Researcher: The target is an anti-sigma factor antagonist from Bacteroidota, possibly just one domain of it, and the binder is an antibody Fv.
Target sequence: MNITESKAGEINIVSIEGRLDTTNYGELEHHLSSLTDNDEVQILLDLSQLEYISSSGLRILLMFLKKIKAAEGRFMLCSMSNDIKEIFEISGFINIFEIFDDQEAALK
Starting heavy and light chains: VH: EVQLVESGGGLVQPGGSLRLSCAASGFSSDDYGMHWVRQAPGKGLEWVASIILSVGLTSYADSVKGRFTISADTSKNTAYLQMNSLRAEDTAVYYCARENDDSEYPGGLRYADYWGQGTLVTVSS VL: DIQMTQSPSSLSASVGDRVTITCRASQSISDEEFAWYQQKPGKAPKLLIYSASILQSGVPSRFSGSRSGTDFTLTISSLQPEDFATYYCQQSYGFSTFTFGQGTKVELK

A model of the two together, with the target as the first chain:
Amino acid sequence: MNITESKAGEINIVSIEGRLDTTNYGELEHHLSSLTDNDEVQILLDLSQLEYISSSGLRILLMFLKKIKAAEGRFMLCSMSNDIKEIFEISGFINIFEIFDDQEAALK
Amino acid sequence: EVQLVESGGGLVQPGGSLRLSCAASGFSSDDYGMHWVRQAPGKGLEWVASIILSVGLTSYADSVKGRFTISADTSKNTAYLQMNSLRAEDTAVYYCARENDDSEYPGGLRYADYWGQGTLVTVSS
Amino acid sequence: DIQMTQSPSSLSASVGDRVTITCRASQSISDEEFAWYQQKPGKAPKLLIYSASILQSGVPSRFSGSRSGTDFTLTISSLQPEDFATYYCQQSYGFSTFTFGQGTKVELK
């Protein structure tokens, strides 16, 4: 799994490539904790290159939704594939996350 | 010590309603997923509903969707199952259970590490 | 939905026997989405194994779990008197489905 970070104004963009599962969820947790520990709580997670997400991956997203919401921040997702969207629909996550078609839509 | 205590079971006629309670102690219920799992007499386990209150996530088995509502009250550290339009096939022991949130393996998911002793619901005319 | 099929539905065994129970998922799931529970008569279920092979705290080492493809296996290497119980597998794929197998009852021969 590869994680890259960039910034657009006050929004931190975190991009994920590959698989998010039990073998690597800690890498994403580290990146997001680093941001939230420094009060960077305006976060856009770009999922355009995410190929797979496990239950462990979903739980990490849920943990940070809770943490960012408590800090009165904003946690946005964008660019999900149809397979990832289906997982979010089945889990009910589609109803609790802010989800956008792409970065441009999220950053408006 | 983690404890879960169910209450509110009893005898009810078809079409009736009951509200089950699950009083939690030894942990904060808004930090954990909470589940209702039922077991009909002589039958296996059937998941019924789940809640993660802190983010507003609820989910239901197809067999109960539209009839049952899971909720929680953090001030009382208690989860609830409101059961409406009860049917004979809803007769079961209802367990509440806590979803595992082991800090050693925080990604280990969606299984119940602590269970209450259950409350019996009998739907019969 | 993912269906979990346990086999056998029941078995008879003696103290000291090696016991094997299989649970088949109707499609591929990851180890982290699979657990085993033990239930004794009149008691609530108890978590035994999570993530397919990791023993819950306090579970004796005679219990082990493994996976081959869509087949998950619970093994009791030397059955003890306290192990006579019903065993359930469970899957939790995608947060949305919690499916238990129908159970396997382990009885004294």
What is the site like?

Modeller: It is mostly helical. Target Leu58, Leu62, Ile87, Ile90, Phe93 and Ile96 offer hydrophobic surface, alongside polar Ser55 and Ser56 and positively charged Arg59 and Lys66. Numbering is sequential along each chain, not by an antibody scheme. All structures and binding effects here are computed, not measured. Each mutant is compared with its parent, the best design so far.

Researcher: Does heavy Ser54 to Gly, with light Glu32 to Val and Phe95 to Glu, help or hurt?

Modeller: It is predicted to hurt badly, leaving no reliable pose. In the parent, heavy Ser54 touches target Lys66, light Glu32 hydrogen-bonds around target Thr22, Ser55 and Ser56, and light Phe95 lies against target Leu58, Arg59 and Phe93. Putting a charge into that largely oily patch could be costly, as could losing the hydrogen bonds.

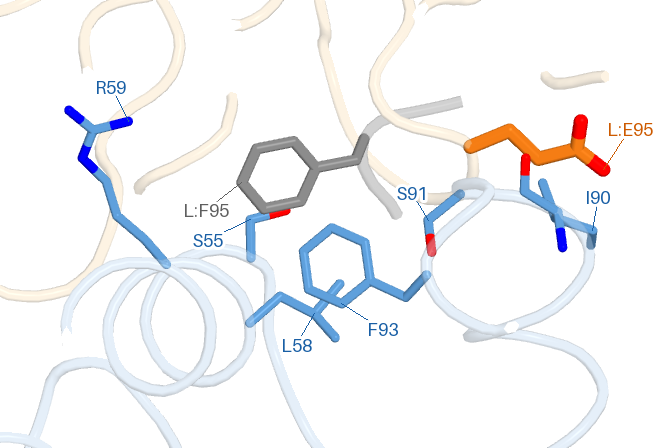
Light Phe95 to Glu, overlaid on the parent's pose near target Leu58, Arg59 and Phe93, with the old side chain gray, the new one orange and target residues blue. Only one of the repeated predictions is pictured each time, with dashes for its possible hydrogen bonds; the discussion ignores those that don't recur across predictions.

Researcher: What is your verdict on heavy Val55 to Gln, Glu99 to Arg and Gly107 to Leu?

Modeller: A major predicted hindrance, again without a dependable pose. Heavy Val55 normally nestles among target Leu62, Leu65, Lys66 and Ile96, while heavy Gly107 only grazes target Tyr25. Heavy Glu99 forms a salt bridge with target Arg59, so arginine there plausibly turns attraction into repulsion.

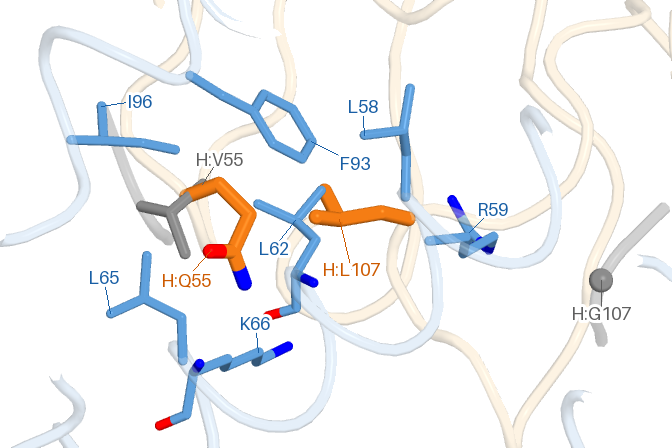
Heavy Val55 to Gln and Gly107 to Leu, overlaid on the parent's pose near target Arg59, Leu62, Leu65 and Ile96.

Researcher: Do heavy Tyr105 to Leu and Gly107 to Leu strengthen the hold?

Modeller: No, predicted binding stays roughly where it was. Heavy position 105 has no stable contact either way, and heavy Leu107 reaches target Leu62 and Met63 without evident benefit. Its tolerance here suggests the previous mutant suffered from its other edits.

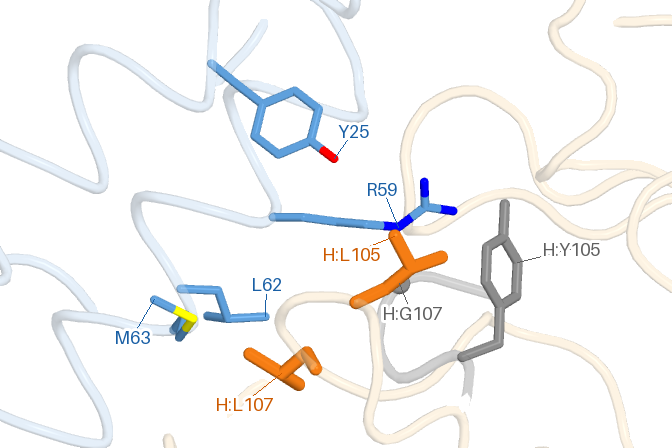
Heavy Gly107 to Leu and Tyr105 to Leu near target Tyr25, Leu62 and Met63, with the parent overlaid on the mutant's pose.

Researcher: Does heavy Gly107 to Val with light Ser96 to Ile help or hurt?

Modeller: Neither, as modelled. Heavy Val107 brushes target Arg59 instead of Tyr25, and light position 96 trades target Ile90 for Ser91. Contacts seem to move more than grow, and the starting design remains the parent.

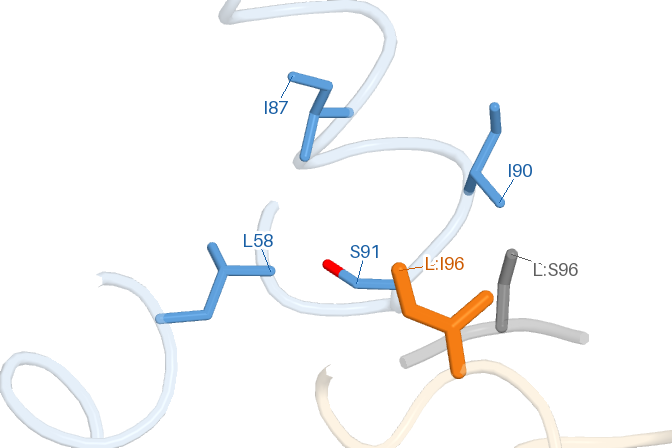
Light Ser96 to Ile near target Ile90 and Ser91.

Researcher: How do you judge light Gly94 to Ala?

Modeller: A predicted help, and it becomes the parent. The glycine only skims target Ser55, Leu58, Ile87 and Ser91, whereas alanine makes a backbone hydrogen bond to Ser55. Heavy Tyr105 also settles against target Tyr25. Alanine restricts the backbone more than glycine, which may steady this CDR-L3 loop.

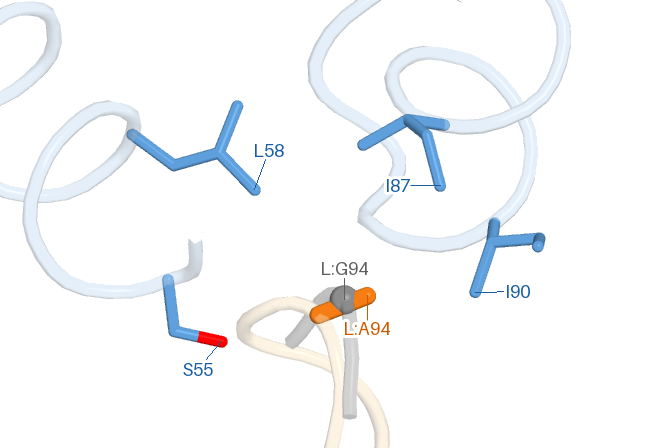
Light Gly94 to Ala near target Ser55, Leu58, Ile87 and Ile90.

Researcher: Does heavy Tyr105 to His with light Glu33 to Gln tighten binding?

Modeller: No, predicted binding gets much weaker. Heavy His105 loses target Tyr25, and light Gln33 keeps the glutamate's hydrogen bond to target Ser55 but not its packing. The pose shifts: light Glu32 releases target Ser56, and new heavy-chain contacts with target Arg59, Met63 and Lys66 apparently fail to compensate.

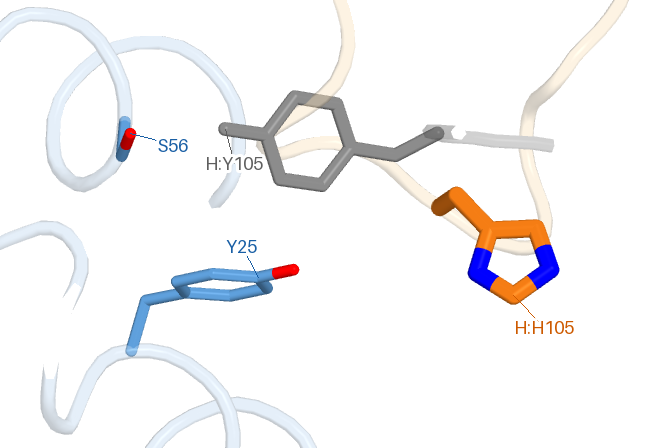
Heavy Tyr105 to His near target Tyr25 and Ser56.

Researcher: Does light Tyr93 to Arg help or hurt?

Modeller: It is expected to hurt. The tyrosine grazes target Ser55 and Ile87, the arginine only Ser55, and heavy Leu109 slips off that serine. The tyrosine may support the loop's shape, or positive charge may be unwelcome here; such slight contacts cannot settle it.

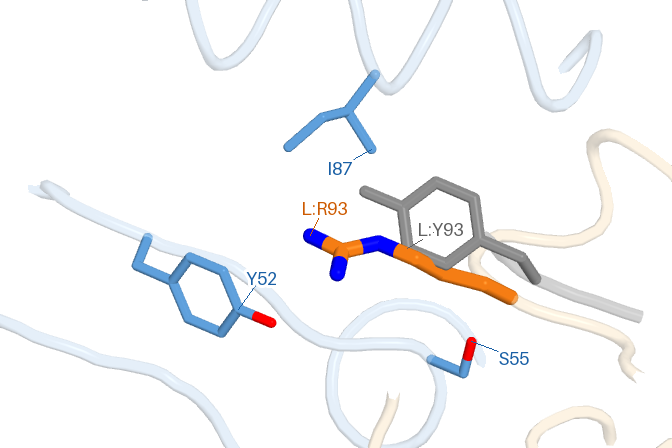
Light Tyr93 to Arg near target Tyr52, Ser55 and Ile87.

Researcher: What is the verdict on light Glu32 to Leu with Ala94 to Trp?

Modeller: A hindrance, by prediction. Light Leu32 loses the hydrogen bond to target Ser56. Light Trp94 reaches target Ile87 and Ile90 but gives up the backbone bond to Ser55. Heavy Tyr105 and Leu109 lose packing too, so the bulky ring may be propping the interface open.

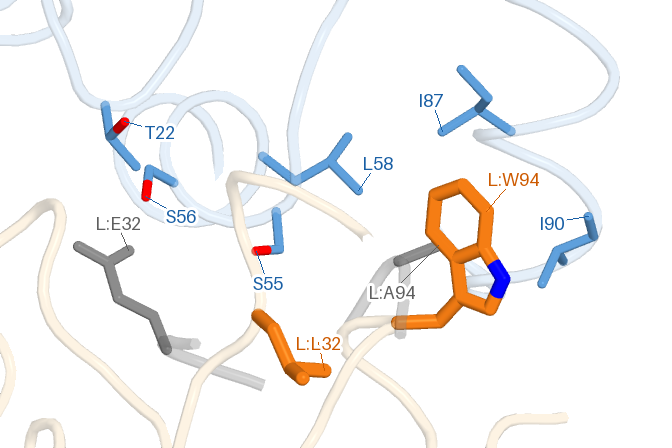
Light Ala94 to Trp and Glu32 to Leu near target Ser55, Ser56, Ile87 and Ile90.

Researcher: Does light Glu33 to Val strengthen the grip?

Modeller: No, modelled binding is far weaker. Glutamate rests against target Ser55 and hydrogen-bonds to it, while valine, short and nonpolar, hardly reaches it. Heavy Tyr105 also leaves target Tyr25, and heavy Leu109 leaves Ser55. This lone edit suggests the glutamate helps seat both chains.

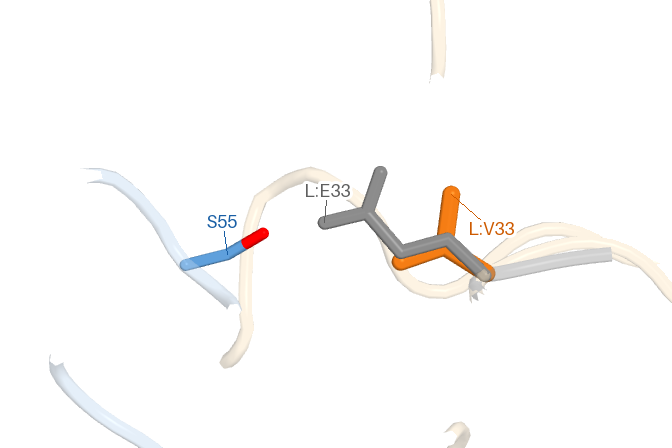
Light Glu33 to Val near target Ser55, with the parent overlaid on the mutant's pose.

Researcher: Do heavy Ile52 to Val and Asp101 to Gln, with light Phe95 to Leu, help or hurt?

Modeller: They hurt in the prediction. The heavy edits remove faint contacts with target Leu62 and Arg59, respectively. Light Leu95 keeps target Leu58, Arg59 and Phe93 but swaps Leu62 for Ser55. Heavy Pro106 gains target Met63, while heavy Leu109 loses Ser55. No single cause stands out.

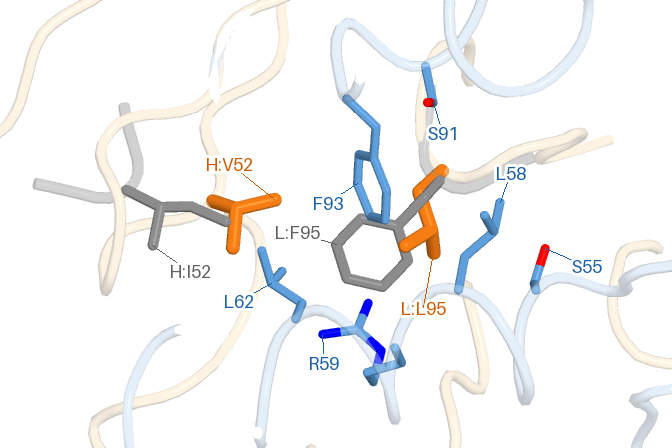
Light Phe95 to Leu and heavy Ile52 to Val near target Leu58, Arg59, Leu62 and Phe93.

Researcher: Your verdict on light Ala94 to Leu with Phe98 to Leu?

Modeller: A computed help, and both edits carry forward. Light Leu94 keeps the backbone bond to target Ser55 while packing against Ser55, Leu58, Ile87 and Ile90, and light Ser96 regains Ile90. Leucine seems to fill this hydrophobic patch without tryptophan's bulk. Light position 98 has no lasting contact either way, though it could act indirectly.

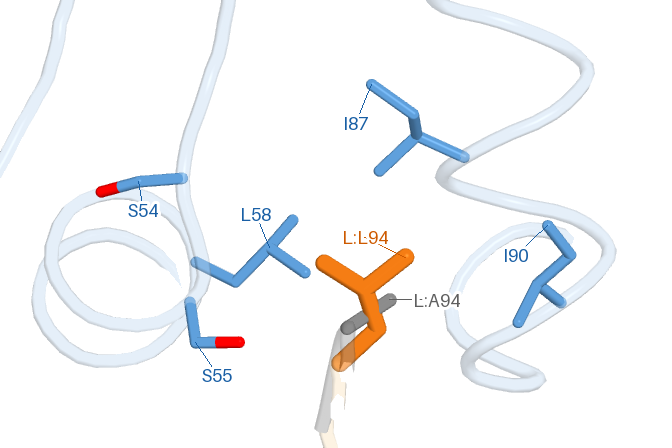
Light Ala94 to Leu near target Ser55, Leu58, Ile87 and Ile90.

Researcher: Does heavy Tyr105 to Asn, with light Leu94 to Asp and Ser96 to Arg, strengthen binding?

Modeller: No, predicted binding drops sharply. Light Asp94 retains only target Ile90, and its charge probably suits that patch poorly. Heavy Asn105 loses target Tyr25, and both it and heavy Leu109 loosen from target Arg59. Light Arg96 adds a hydrogen bond to target Ile90's backbone and packing on Ser91, apparently not enough.

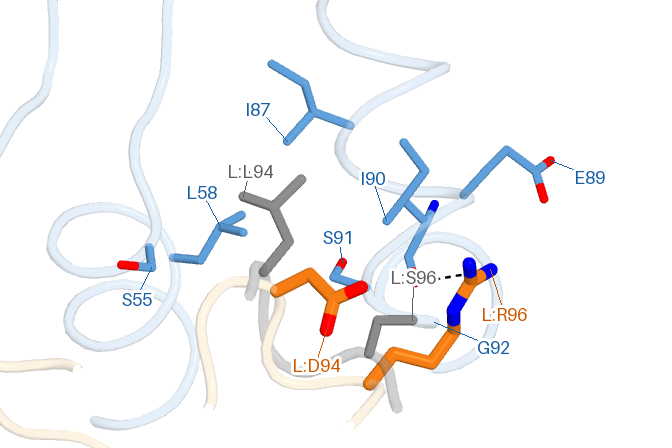
Light Leu94 to Asp and Ser96 to Arg near target Leu58, Ile87, Ile90 and Ser91.

Researcher: Do heavy Gly107 to Val and Leu109 to Asn, with light Phe95 to Leu, help or hurt?

Modeller: They are predicted to help, making this the parent. Heavy position 107 goes from no stable contact to packing on target Tyr25 and Arg59, with backbone hydrogen bonds to Tyr25 and Ser56. Heavy Asn109 replaces packing on target Ser55 and Arg59 with a backbone bond to Arg59. That arginine also gains salt bridges from heavy Glu99 and Asp102 and a backbone bond from heavy Asn100. Light Leu95 keeps target Leu58 and Arg59, trading Leu62 and Phe93 for Ser55. CDR-H3 seems to settle around the arginine, but no edit earns the credit alone.

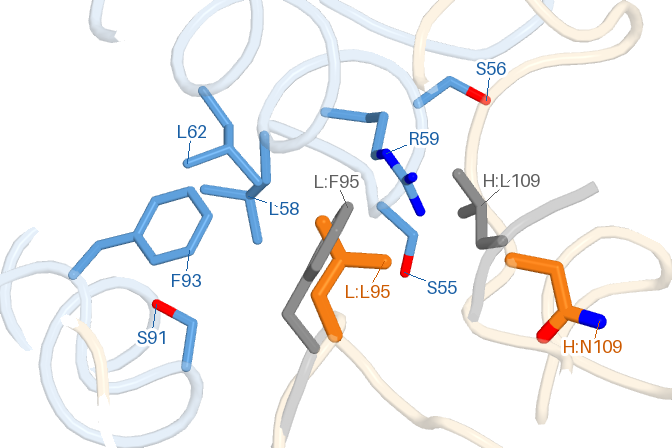
Light Phe95 to Leu and heavy Leu109 to Asn near target Ser55, Leu58, Arg59 and Phe93.

Researcher: How do you rate light Tyr93 to Arg with Leu94 to Ala?

Modeller: A large predicted hindrance. Light position 93 still just grazes target Ser55, while light Ala94 loses the backbone bond to it and the snug fit against target Leu58, Ile87 and Ile90. Heavy Asp31, Asn100 and Asp102 lose contacts, and heavy Arg110 approaches target Arg59, like charge against like. Alanine beat glycine earlier, but probably underfills leucine's space.

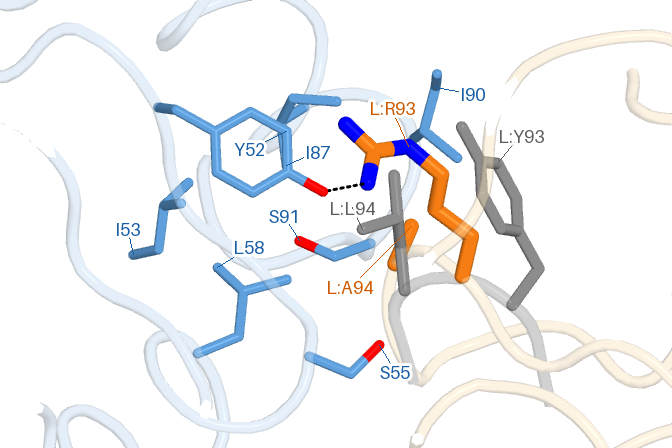
Light Leu94 to Ala and Tyr93 to Arg near target Ser55, Leu58, Ile87 and Ile90.

Researcher: Does heavy Gly108 to Glu with light Tyr93 to Arg firm up the hold?

Modeller: No, computed binding is much weaker. Light Arg93 now reaches target Tyr52 and hydrogen-bonds to target Ile53's backbone. Heavy Gly108 skims target Ser55, Ser56 and Arg59, but glutamate only brushes Arg59, without a salt bridge. Heavy Asn100 and Asp102 lose their bonds to that arginine, and heavy Asp31 releases target Lys66. Adding an acid near a base does not guarantee a pairing.

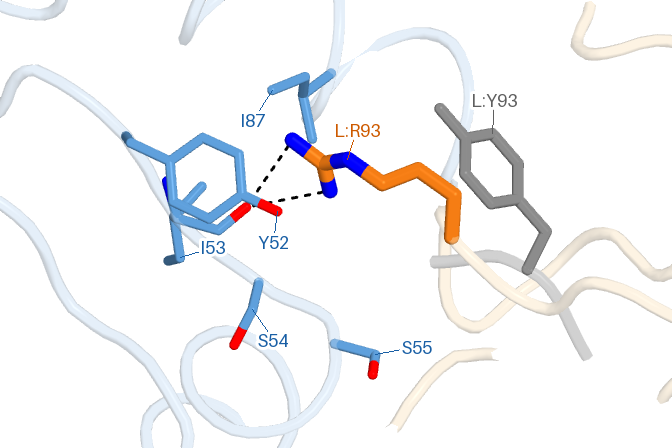
Light Tyr93 to Arg near target Tyr52, Ile53 and Ser55.

Researcher: Does heavy Gly108 to Pro help or hurt?

Modeller: It hurts greatly, as modelled. Proline keeps only a faint touch on target Arg59, and heavy Glu99, Asn100 and Asp102 all lose their bonds to it, although light Glu32 gains one to target Ser56's backbone. Together with the glutamate mutant, this suggests the loop needs glycine's small size or backbone freedom.

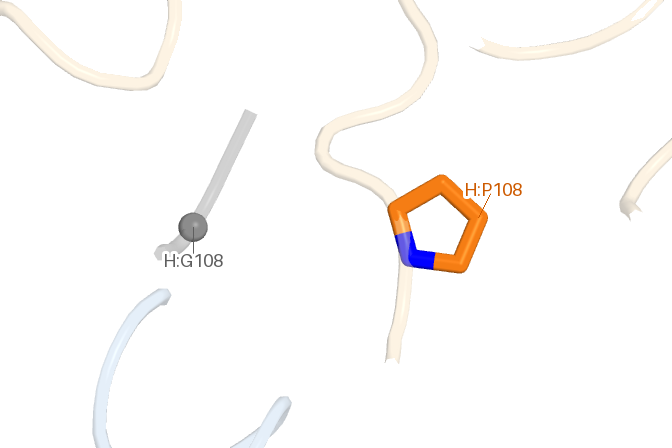
Heavy Gly108 to Pro, with the parent overlaid on the mutant's pose and no target residue close enough to draw.

Researcher: What is your verdict on light Glu33 to Asn, Leu95 to Tyr and Ser96 to Ala?

Modeller: A severe predicted hindrance. The shorter light Asn33 loses the hydrogen bond to target Ser55. Light Tyr95 keeps target Arg59 but exchanges Ser55 and Leu58 for Leu62 and Phe93, while light Ala96 stays on target Ile90. Light Glu32 gains target Ser56, but heavy Asp31, Asn100 and Asp102 lose contacts with target Lys66 or Arg59. Removing the glutamate is a likely contributor, given the valine result.

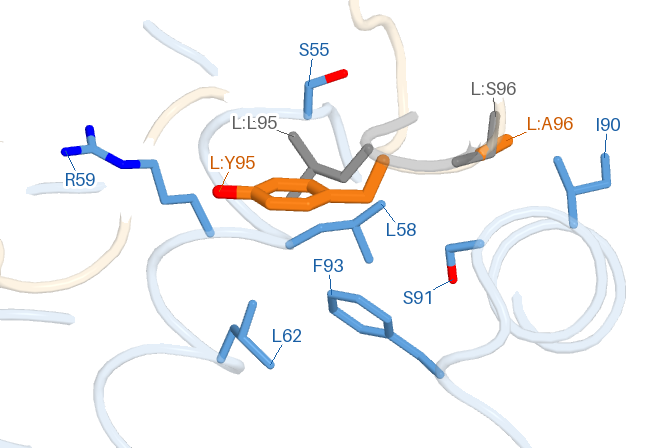
Light Leu95 to Tyr and Ser96 to Ala near target Leu58, Leu62, Ile90 and Phe93.

Researcher: Which design comes out best?

Modeller: The one carrying heavy Val107 and Asn109 with light Leu94, Leu95 and Leu98. It is predicted to bind far better than the start, with a confidently modelled interface.
Its sequences: VH: EVQLVESGGGLVQPGGSLRLSCAASGFSSDDYGMHWVRQAPGKGLEWVASIILSVGLTSYADSVKGRFTISADTSKNTAYLQMNSLRAEDTAVYYCARENDDSEYPVGNRYADYWGQGTLVTVSS VL: DIQMTQSPSSLSASVGDRVTITCRASQSISDEEFAWYQQKPGKAPKLLIYSASILQSGVPSRFSGSRSGTDFTLTISSLQPEDFATYYCQQSYLLSTLTFGQGTKVELK

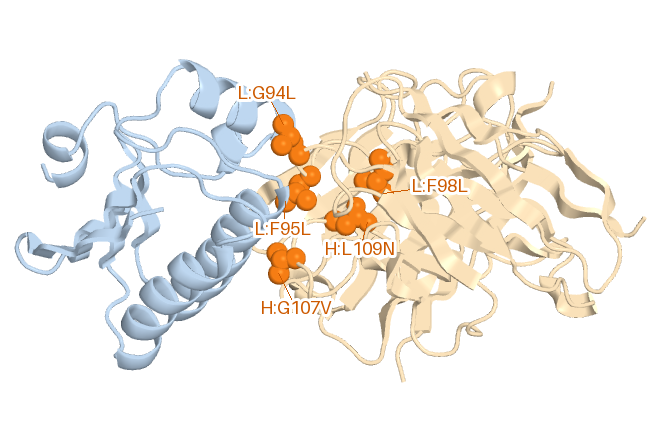
The whole final complex, with the target pale blue, the binder pale orange and side chains that differ from the start as orange spheres.

Researcher: What does this target want from a binder?

Modeller: The predictions favor a polar anchor at target Ser55, from light Glu33 and the backbone of light position 94. Beside it they favor medium-sized hydrophobic side chains, light Leu94 and Leu95, covering target Leu58, Ile87 and Ile90. Heavy Ile52, Val55 and Leu57 cover the other hydrophobic stretch, around target Leu62, Leu65, Phe93 and Ile96, though none is tested alone.

Around target Arg59 they favor acidic heavy Glu99 and Asp102, the latter also pairing with target Lys66, plus backbone bonds from a loop that keeps heavy Gly108. Heavy Tyr105 and Val107 lie against target Tyr25.

They argue against replacing light Glu33 or heavy Gly108, and against arginine at light 93. With less certainty, since those edits come in groups, they also disfavor acids at light 94 or 95, tryptophan at light 94 and positive charge facing target Arg59.